The starting design was a 67-residue helical minibinder aimed at a WhiB family transcriptional regulator.

Target sequence: MSNPYSLPLPEPESWTNQAKCGQRYYDEVDKNYKNVYDPDLWFPPRDKALYKPIADKAKAICFGKDGKGECPVRMQCLMFADAEDEVHGIWGGMSHRERNALKRKAKKSGTTLEELAKKASRQP

Starting binder: MTIREAVEELKRFIDSNYTGIEKLKELVKDNPQVLAALEEILKKPSGRPVQLIAIKLFIKYVEENEQ

The predicted pose of the binder on its target:
């Protein structure tokens, strides 16, 4: 009889528990927790016709333009993606292209990605 | 399929195309231990970025602790 838990599962850092994209609600009918947001919004298909509308929804949620506030760990998420050089998906409200553009702007301005990303987090 | 082979399949897919996270289960279906670990990670109602972080941590653990 195999034990399905014989391989250890390392836990992600605690900040990941606060990510807005992973918010849950309790469904009284099903007596279970469900995602508030469609998780697939953060990894839009690479098809040009489908990418932008889906990606824009995920970015808006990350920045709080859905009226429910900015993701409280948006900076940690963005800095994780930068450290890992994530080329797919929406991280911290930014695509890979947008993150790289912000990095180039930071270099040109003599500052850091982190500093410029803090300024972006204050947008309504 | 061995634990190492299964983890290499996960790593390859994530590095090239991870928009189909449910596909990962099919890739490792022939290793019950890795499949069970993957299913436990995906069972949590979490955001897709968080699920990918957890899978990457699991891959790293196996690479460091399995021969």
């Amino acid at each position: 009889m195999s034990n399905p838990y014989s391989l250890p599962l390392p836990e992600p850092e605690s900040w990941t528990n606060q990510a807005k994209c992973g918010q849950r609600y309790y469904d009284e009918v099903d007596k279970n927790y469900k995602n508030v947001y469609d998780p697939d919004l953060w990894f839009p298909p690479r098809d040009k016709a489908l990418y932008k509308p889906i990606a824009d929804k995920a970015k808006a949620i990350c920045f709080g333009k859905d009226g429910k506030g900015e993701c409280p760990v948006r900076m940690q998420c963005l800095m994780f993606a930068d450290a890992e050089d994530e080329v797919h998906g929406i991280w911290g409200g930014m695509s890979h292209r947008e993150r790289n553009a912000l990095k180039r702007k930071a270099k040109k301005s003599g500052t850091t990605l982190e500093e410029l990303a803090k300024k972006a987090s204050r947008q309504p | 399929m061995t634990i190492r082979e299964a983890v290499e399949e996960l790593k390859r897919f994530i590095d090239s195309n991870y928009t189909g996270i449910e596909k990962l289960k099919e890739l490792v279906k022939d290793n019950p231990q890795v499949l069970a670990a993957l299913e436990e990670i995906l069972k949590k109602p979490s955001g897709r970025p968080v699920q990918l972080i957890a899978i990457k941590l699991f891959i790293k653990y196996v690479e460091e602790n399995e021969q």

The binder's fourth helix supplied most of the interface, with Pro49, Leu52 and Ile53 against an aromatic patch formed by the target's Trp15, Trp42, Phe43, Phe80 and Trp91. Its third and fourth helices also cradled the target's N-terminal loop, from Leu7 to Pro12. All structures and effects on binding described here were computed, not measured.

## Variant 1

Binder Gln33, which lay against target Leu7, became Leu, and Arg48, which touched target Pro39 and Phe43 and paired with Asp40, became Ile. The variant was predicted to lose affinity. It could not be placed reliably on the target, so contacts gave no explanation, although Ile cannot form a salt bridge.

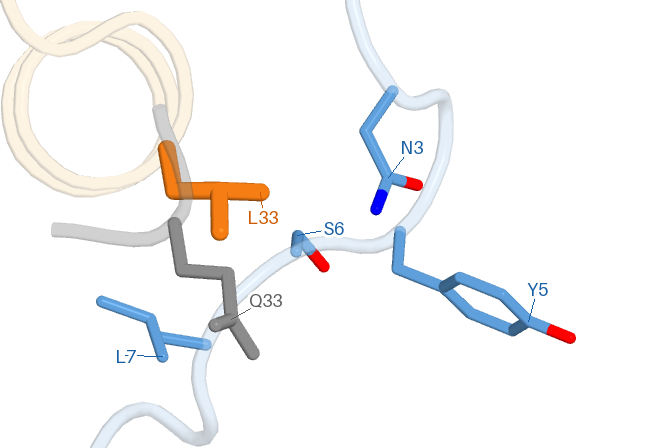
Gln33 to Leu near target Tyr5 and Leu7, with the old side chain gray, the new one orange and target residues blue. Throughout, dashed lines are the polar contacts of just the one model drawn; some don't hold up in repeat predictions, and the text doesn't count them.

## Variant 2

The changes were Tyr18 to Trp and Arg48 to Lys. Tyr18 had rested on target Phe43 and His88, and Arg48 had paired with Asp40. Predicted binding was lower. Lys48 kept the salt bridge, whereas Trp18 only grazed Phe43, so the larger ring may have fitted poorly.

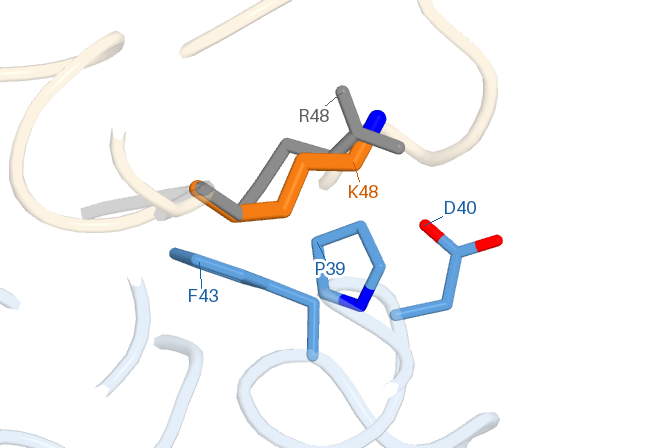
Arg48 to Lys, with target Pro39, Asp40 and Phe43.

## Variant 3

Val34, which skimmed target Leu7, became Ile, and Ala54, against target Pro12, became Gln. The modelled hold on the target was about unchanged. Gln54 added a hydrogen bond to the target's Pro10 backbone, perhaps too exposed to gain much over bonding with water.

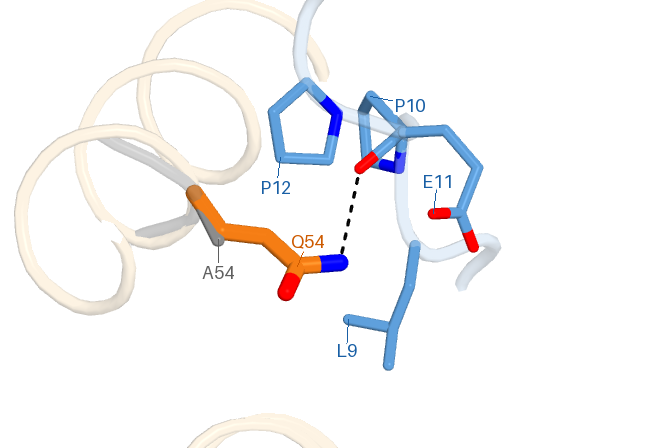
Ala54 to Gln, beside target Pro10 and Pro12.

## Variant 4

Tyr18 to His came with Val50 to Asn, replacing residues that met target Phe43 and His88, and Thr16, respectively. In the running best, the pair was predicted to loosen binding. Asn50 hydrogen-bonded to the Thr16 backbone, but His18 left both former partners, which may have outweighed that bond.

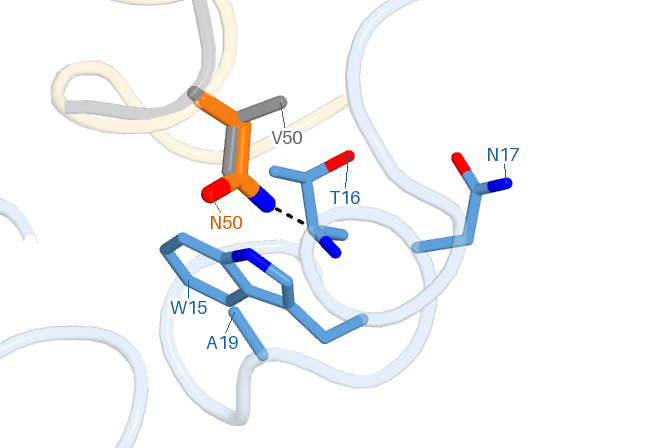
Val50 to Asn, near target Trp15, Thr16 and Ala19.

## Variant 5

Pro45, against target Arg24, became Gln, and Ile53, seated on target Trp15, Phe80 and Trp91, became Asn. The expected result was a loss of binding. No trustworthy pose emerged, but a small polar amide would plausibly suit that aromatic patch poorly.

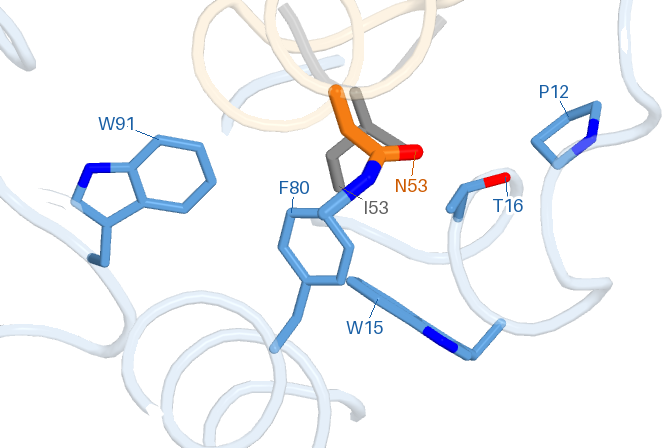
Ile53 to Asn, among target Trp15, Phe80 and Trp91.

## Variant 6

Ser16, which brushed target Arg46 and His88, became Ile, and Tyr61, lying on target Pro8 and Pro10, became Met. The prediction was essentially no change from the running best. Met61 kept both prolines and reached Leu9, suggesting that a ring was not essential there. The backbone of Ile16 bonded to His88, while binder Lys44 lost its salt bridge.

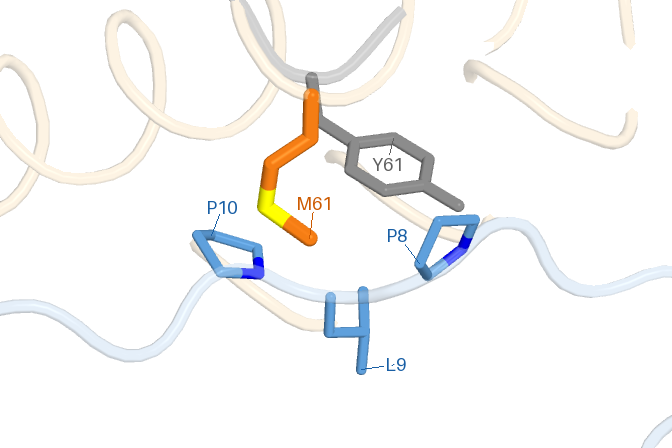
Tyr61 to Met, along target Pro8, Leu9 and Pro10.

## Variant 7

Lys44, paired with target Glu11, became Arg, and Val50, touching target Thr16, became Gln. This variant gained predicted affinity and became the running best. Arg44 traded the salt bridge for a backbone hydrogen bond to target Arg24. Gln50 spread across target Trp15, Thr16 and Ala19, so its reach, longer than that of Val or Asn, may have helped, though neither change was tested alone.

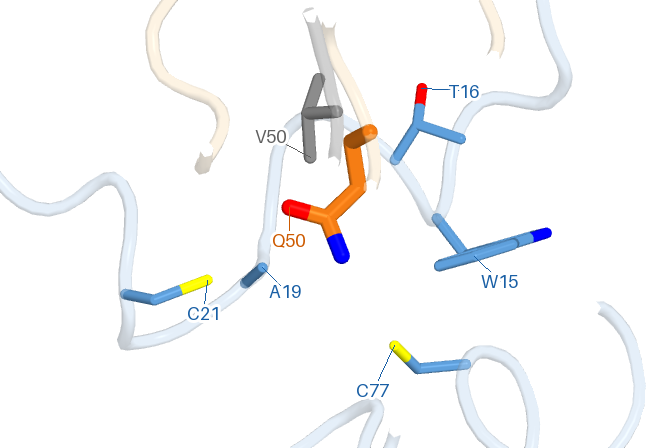
Val50 to Gln, with target Trp15, Thr16 and Ala19.

## Variant 8

Ile53 to Arg altered the contact with target Trp15, Phe80 and Trp91, and Phe58 to Leu the one with Leu7 and Leu9. Computed binding was much lower. Arg53 formed a salt bridge with target Glu84 but left both tryptophans, and Leu58 kept only Leu7. The charge pair probably could not repay the lost hydrophobic burial.

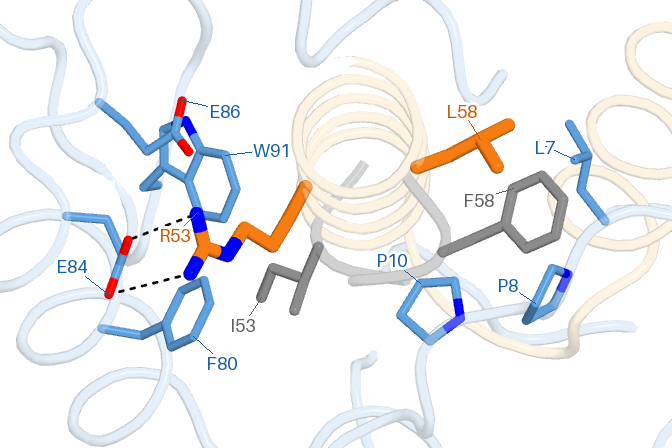
Ile53 to Arg and Phe58 to Leu, with target Leu7, Phe80, Glu84 and Trp91.

## Variant 9

Ile53, on the aromatic patch, became Leu, and Phe58, on target Leu7 and Leu9, became Trp. The predicted hold loosened sharply. Leu53 retained target Phe80 and Trp91 but missed Trp15, and Trp58 shifted from Leu7 toward Pro10. Both remained hydrophobic, so shape seemed to matter too.

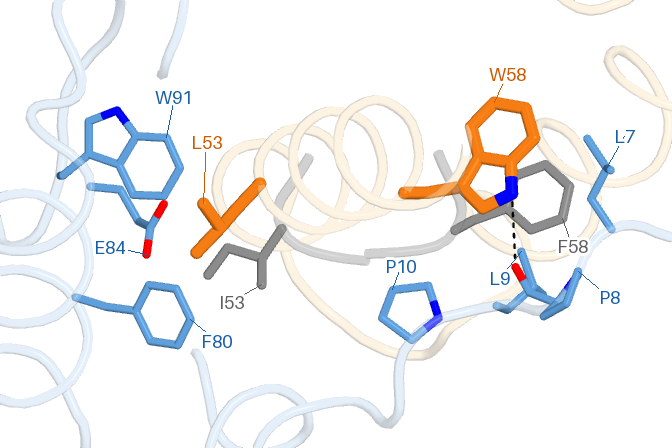
Ile53 to Leu and Phe58 to Trp, with target Leu9, Pro10, Phe80 and Trp91.

## Variant 10

Arg48 to Lys, at the salt bridge to target Asp40, accompanied Phe58 to Leu, over target Leu7 and Leu9. Together they weakened modelled binding. Lys48 preserved the bridge, but Leu58 hardly reached the target's loop, making the smaller side chain there the likelier cause.

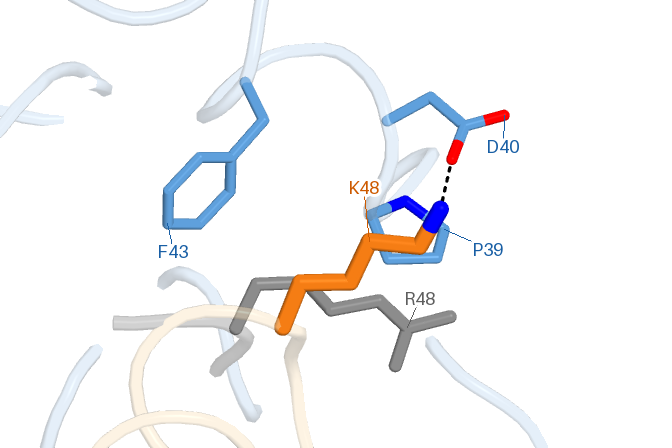
Arg48 to Lys, beside target Pro39, Asp40 and Phe43.

## Variant 11

Ile3, which touched target Leu7, and Val34, which only grazed it, both became Phe. A loss of binding was predicted. Phe3 still met Leu7 and Phe34 found no stable partner, so the added bulk apparently bought nothing, though the contacts did not explain the decline.

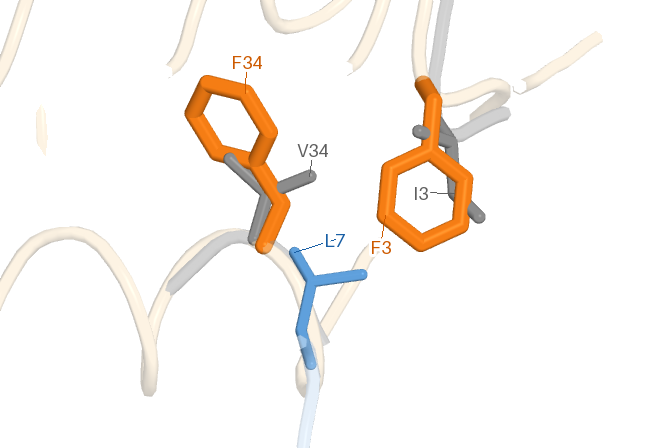
Ile3 to Phe and Val34 to Phe near target Leu7, with the old binder laid onto the new pose.

## Variant 12

Pro45, by now only glancing off target Thr16, Asn17, Gly22 and Arg24, became His. Tyr61, on target Pro8 and Pro10, became Val. The prediction improved on the running best, and both changes were kept. His45 settled against target Pro12, Val61 held both prolines, and binder Arg44 paired with target Glu11. Replacing the rigid proline may have let the binder's loop seat better.

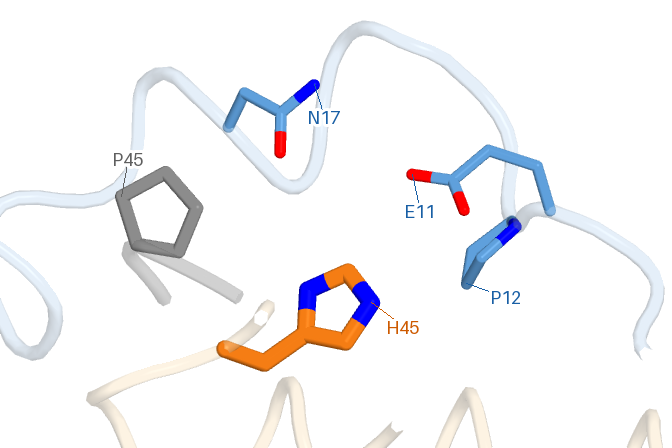
Pro45 to His near target Glu11, Pro12 and Asn17, with the old binder laid onto the new pose.

## Variant 13

Ala37, just within reach of target Leu9, became Ile, as did Arg44, the partner of target Glu11. The variant lost predicted affinity. Ile37 engaged target Leu7 and Leu9, but the salt bridge vanished and binder His45 and Ala54 left Pro12. Those losses probably exceeded the gain.

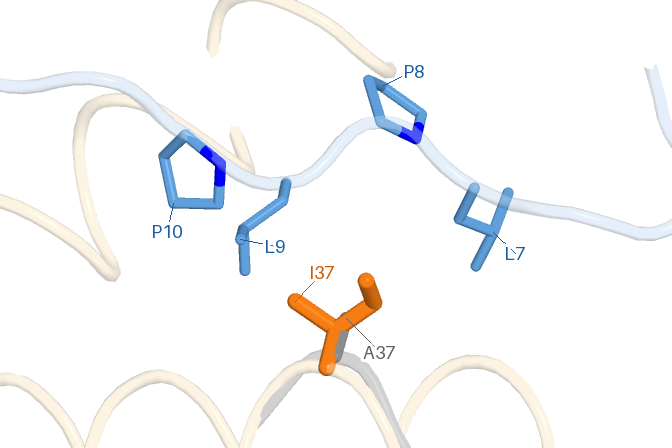
Ala37 to Ile, along target Leu7, Pro8, Leu9 and Pro10.

## Variant 14

Ile53 to His was combined with Phe58 to Leu. Ile53 now touched target Pro12 and Thr16 besides the aromatic patch, and Phe58 touched Leu7. Expected binding was far lower. The placement was too uncertain to read contacts from, but the result fitted earlier losses involving these positions.

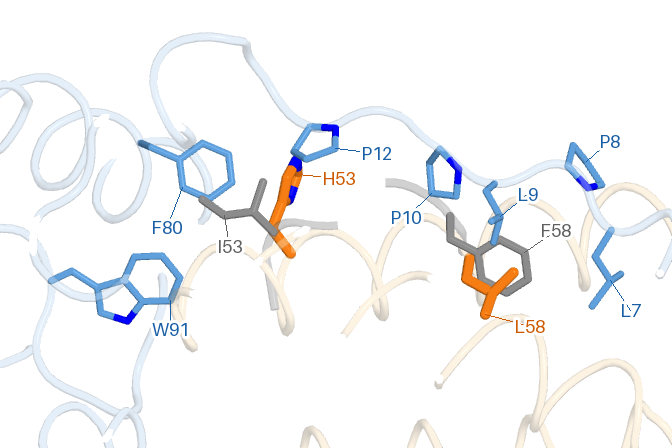
Ile53 to His and Phe58 to Leu, with target Leu7, Pro12, Phe80 and Trp91.

## Variant 15

Leu52, against target Phe43 and Trp91, became Ala, and Leu57, against target Pro10, became Trp. The computed hold slackened greatly. Ala52 no longer reached Phe43, probably leaving a gap. Trp57 added target Pro12 but may have crowded its neighbors, since binder Ala54 lost that residue and Arg44 lost its salt bridge.

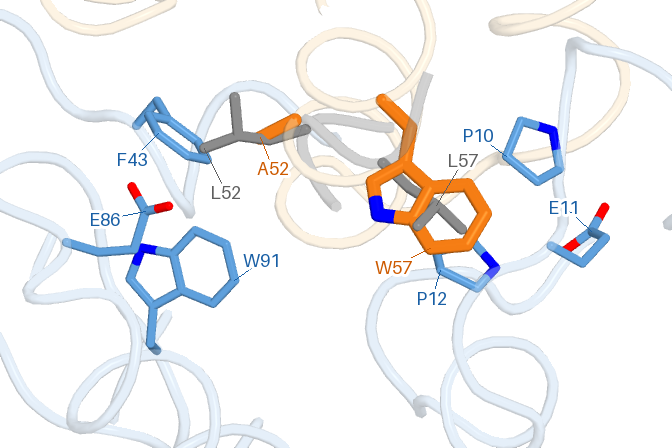
Leu52 to Ala and Leu57 to Trp, with target Pro10, Pro12, Phe43 and Trp91.

## Variant 16

Tyr18, on target Phe43, became Ala. Gln33, which touched target Tyr5 and Leu7 and bonded to the Tyr5 backbone, became Phe. The pair roughly preserved predicted binding and was not kept. Ala18 still met Phe43, and Phe33 exchanged the hydrogen bond for contact with target Pro4. Either both sites were tolerant or the effects cancelled.

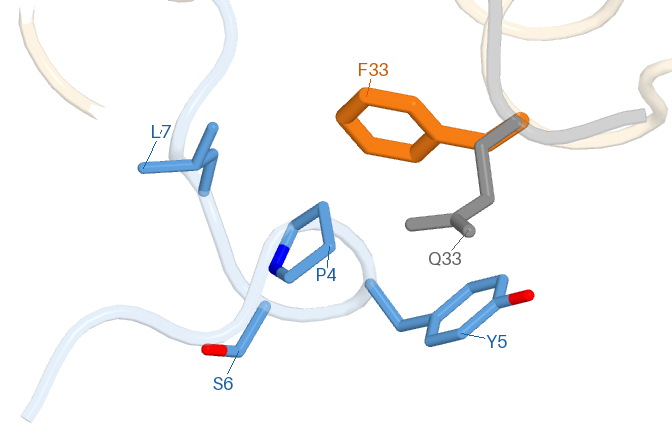
Gln33 to Phe, beside target Pro4, Tyr5 and Leu7.

## Variant 17

Arg48, paired with target Asp40, became Lys, and Lys56, paired with target Glu84 and Glu86, became Arg. The modelled result was an improvement in binding, and both changes stayed. All those salt bridges survived, Arg56 also lay against target Phe80 and Glu84, and binder Lys60 paired with Glu84. Since Lys48 merely kept existing contacts, the broader Arg56 was the likelier contributor, though it was never isolated.

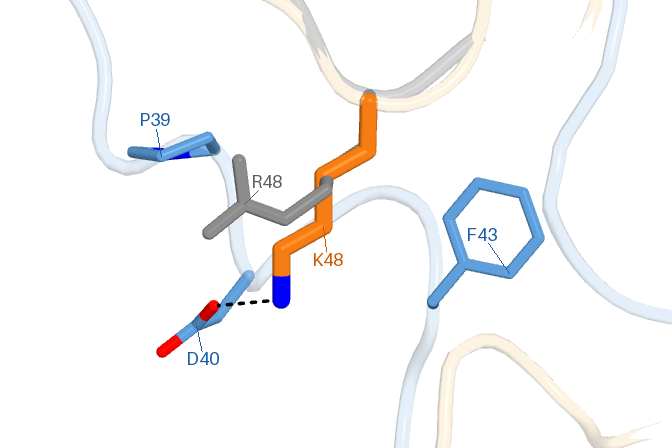
Arg48 to Lys, facing target Pro39, Asp40 and Phe43.

## What the target wants

Variant 17 was the best overall, with a confidently modelled interface and far better predicted binding than the start. It carried Lys44 to Arg, Pro45 to His, Arg48 to Lys, Val50 to Gln, Lys56 to Arg and Tyr61 to Val.

Final binder: MTIREAVEELKRFIDSNYTGIEKLKELVKDNPQVLAALEEILKRHSGKPQQLIAIRLFIKVVEENEQ

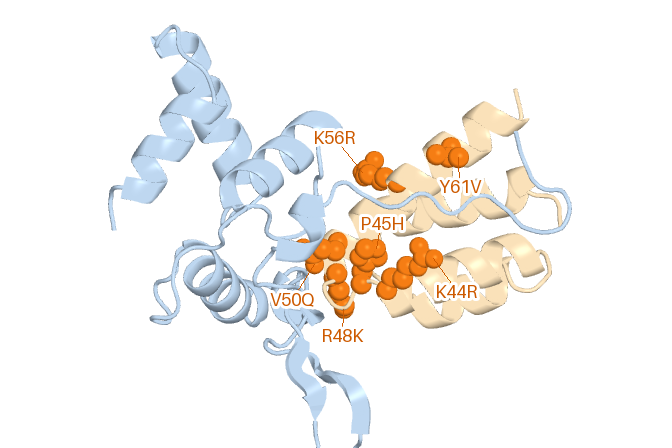
The final complex, with the target pale blue, the binder pale orange and side chains differing from the start as orange spheres.

The predictions favored a closely fitted hydrophobic center, with binder Pro49, Leu52 and Ile53 on the target's aromatic patch. Around it they favored positive side chains: binder position 44 for target Glu11, 48 for Asp40, 56 for Glu84 and Glu86, and 60 for Glu84. Along the target's N-terminal region, they favored Phe58, Leu57, His45 and Gln50, while binder position 61 accepted smaller nonpolar residues.

Because changes came in pairs, the warnings are inferences. The predictions argued against replacing Ile53, even with Leu, resizing Phe58, shrinking Leu52 while enlarging Leu57, or removing the charge at binder position 44 or 48.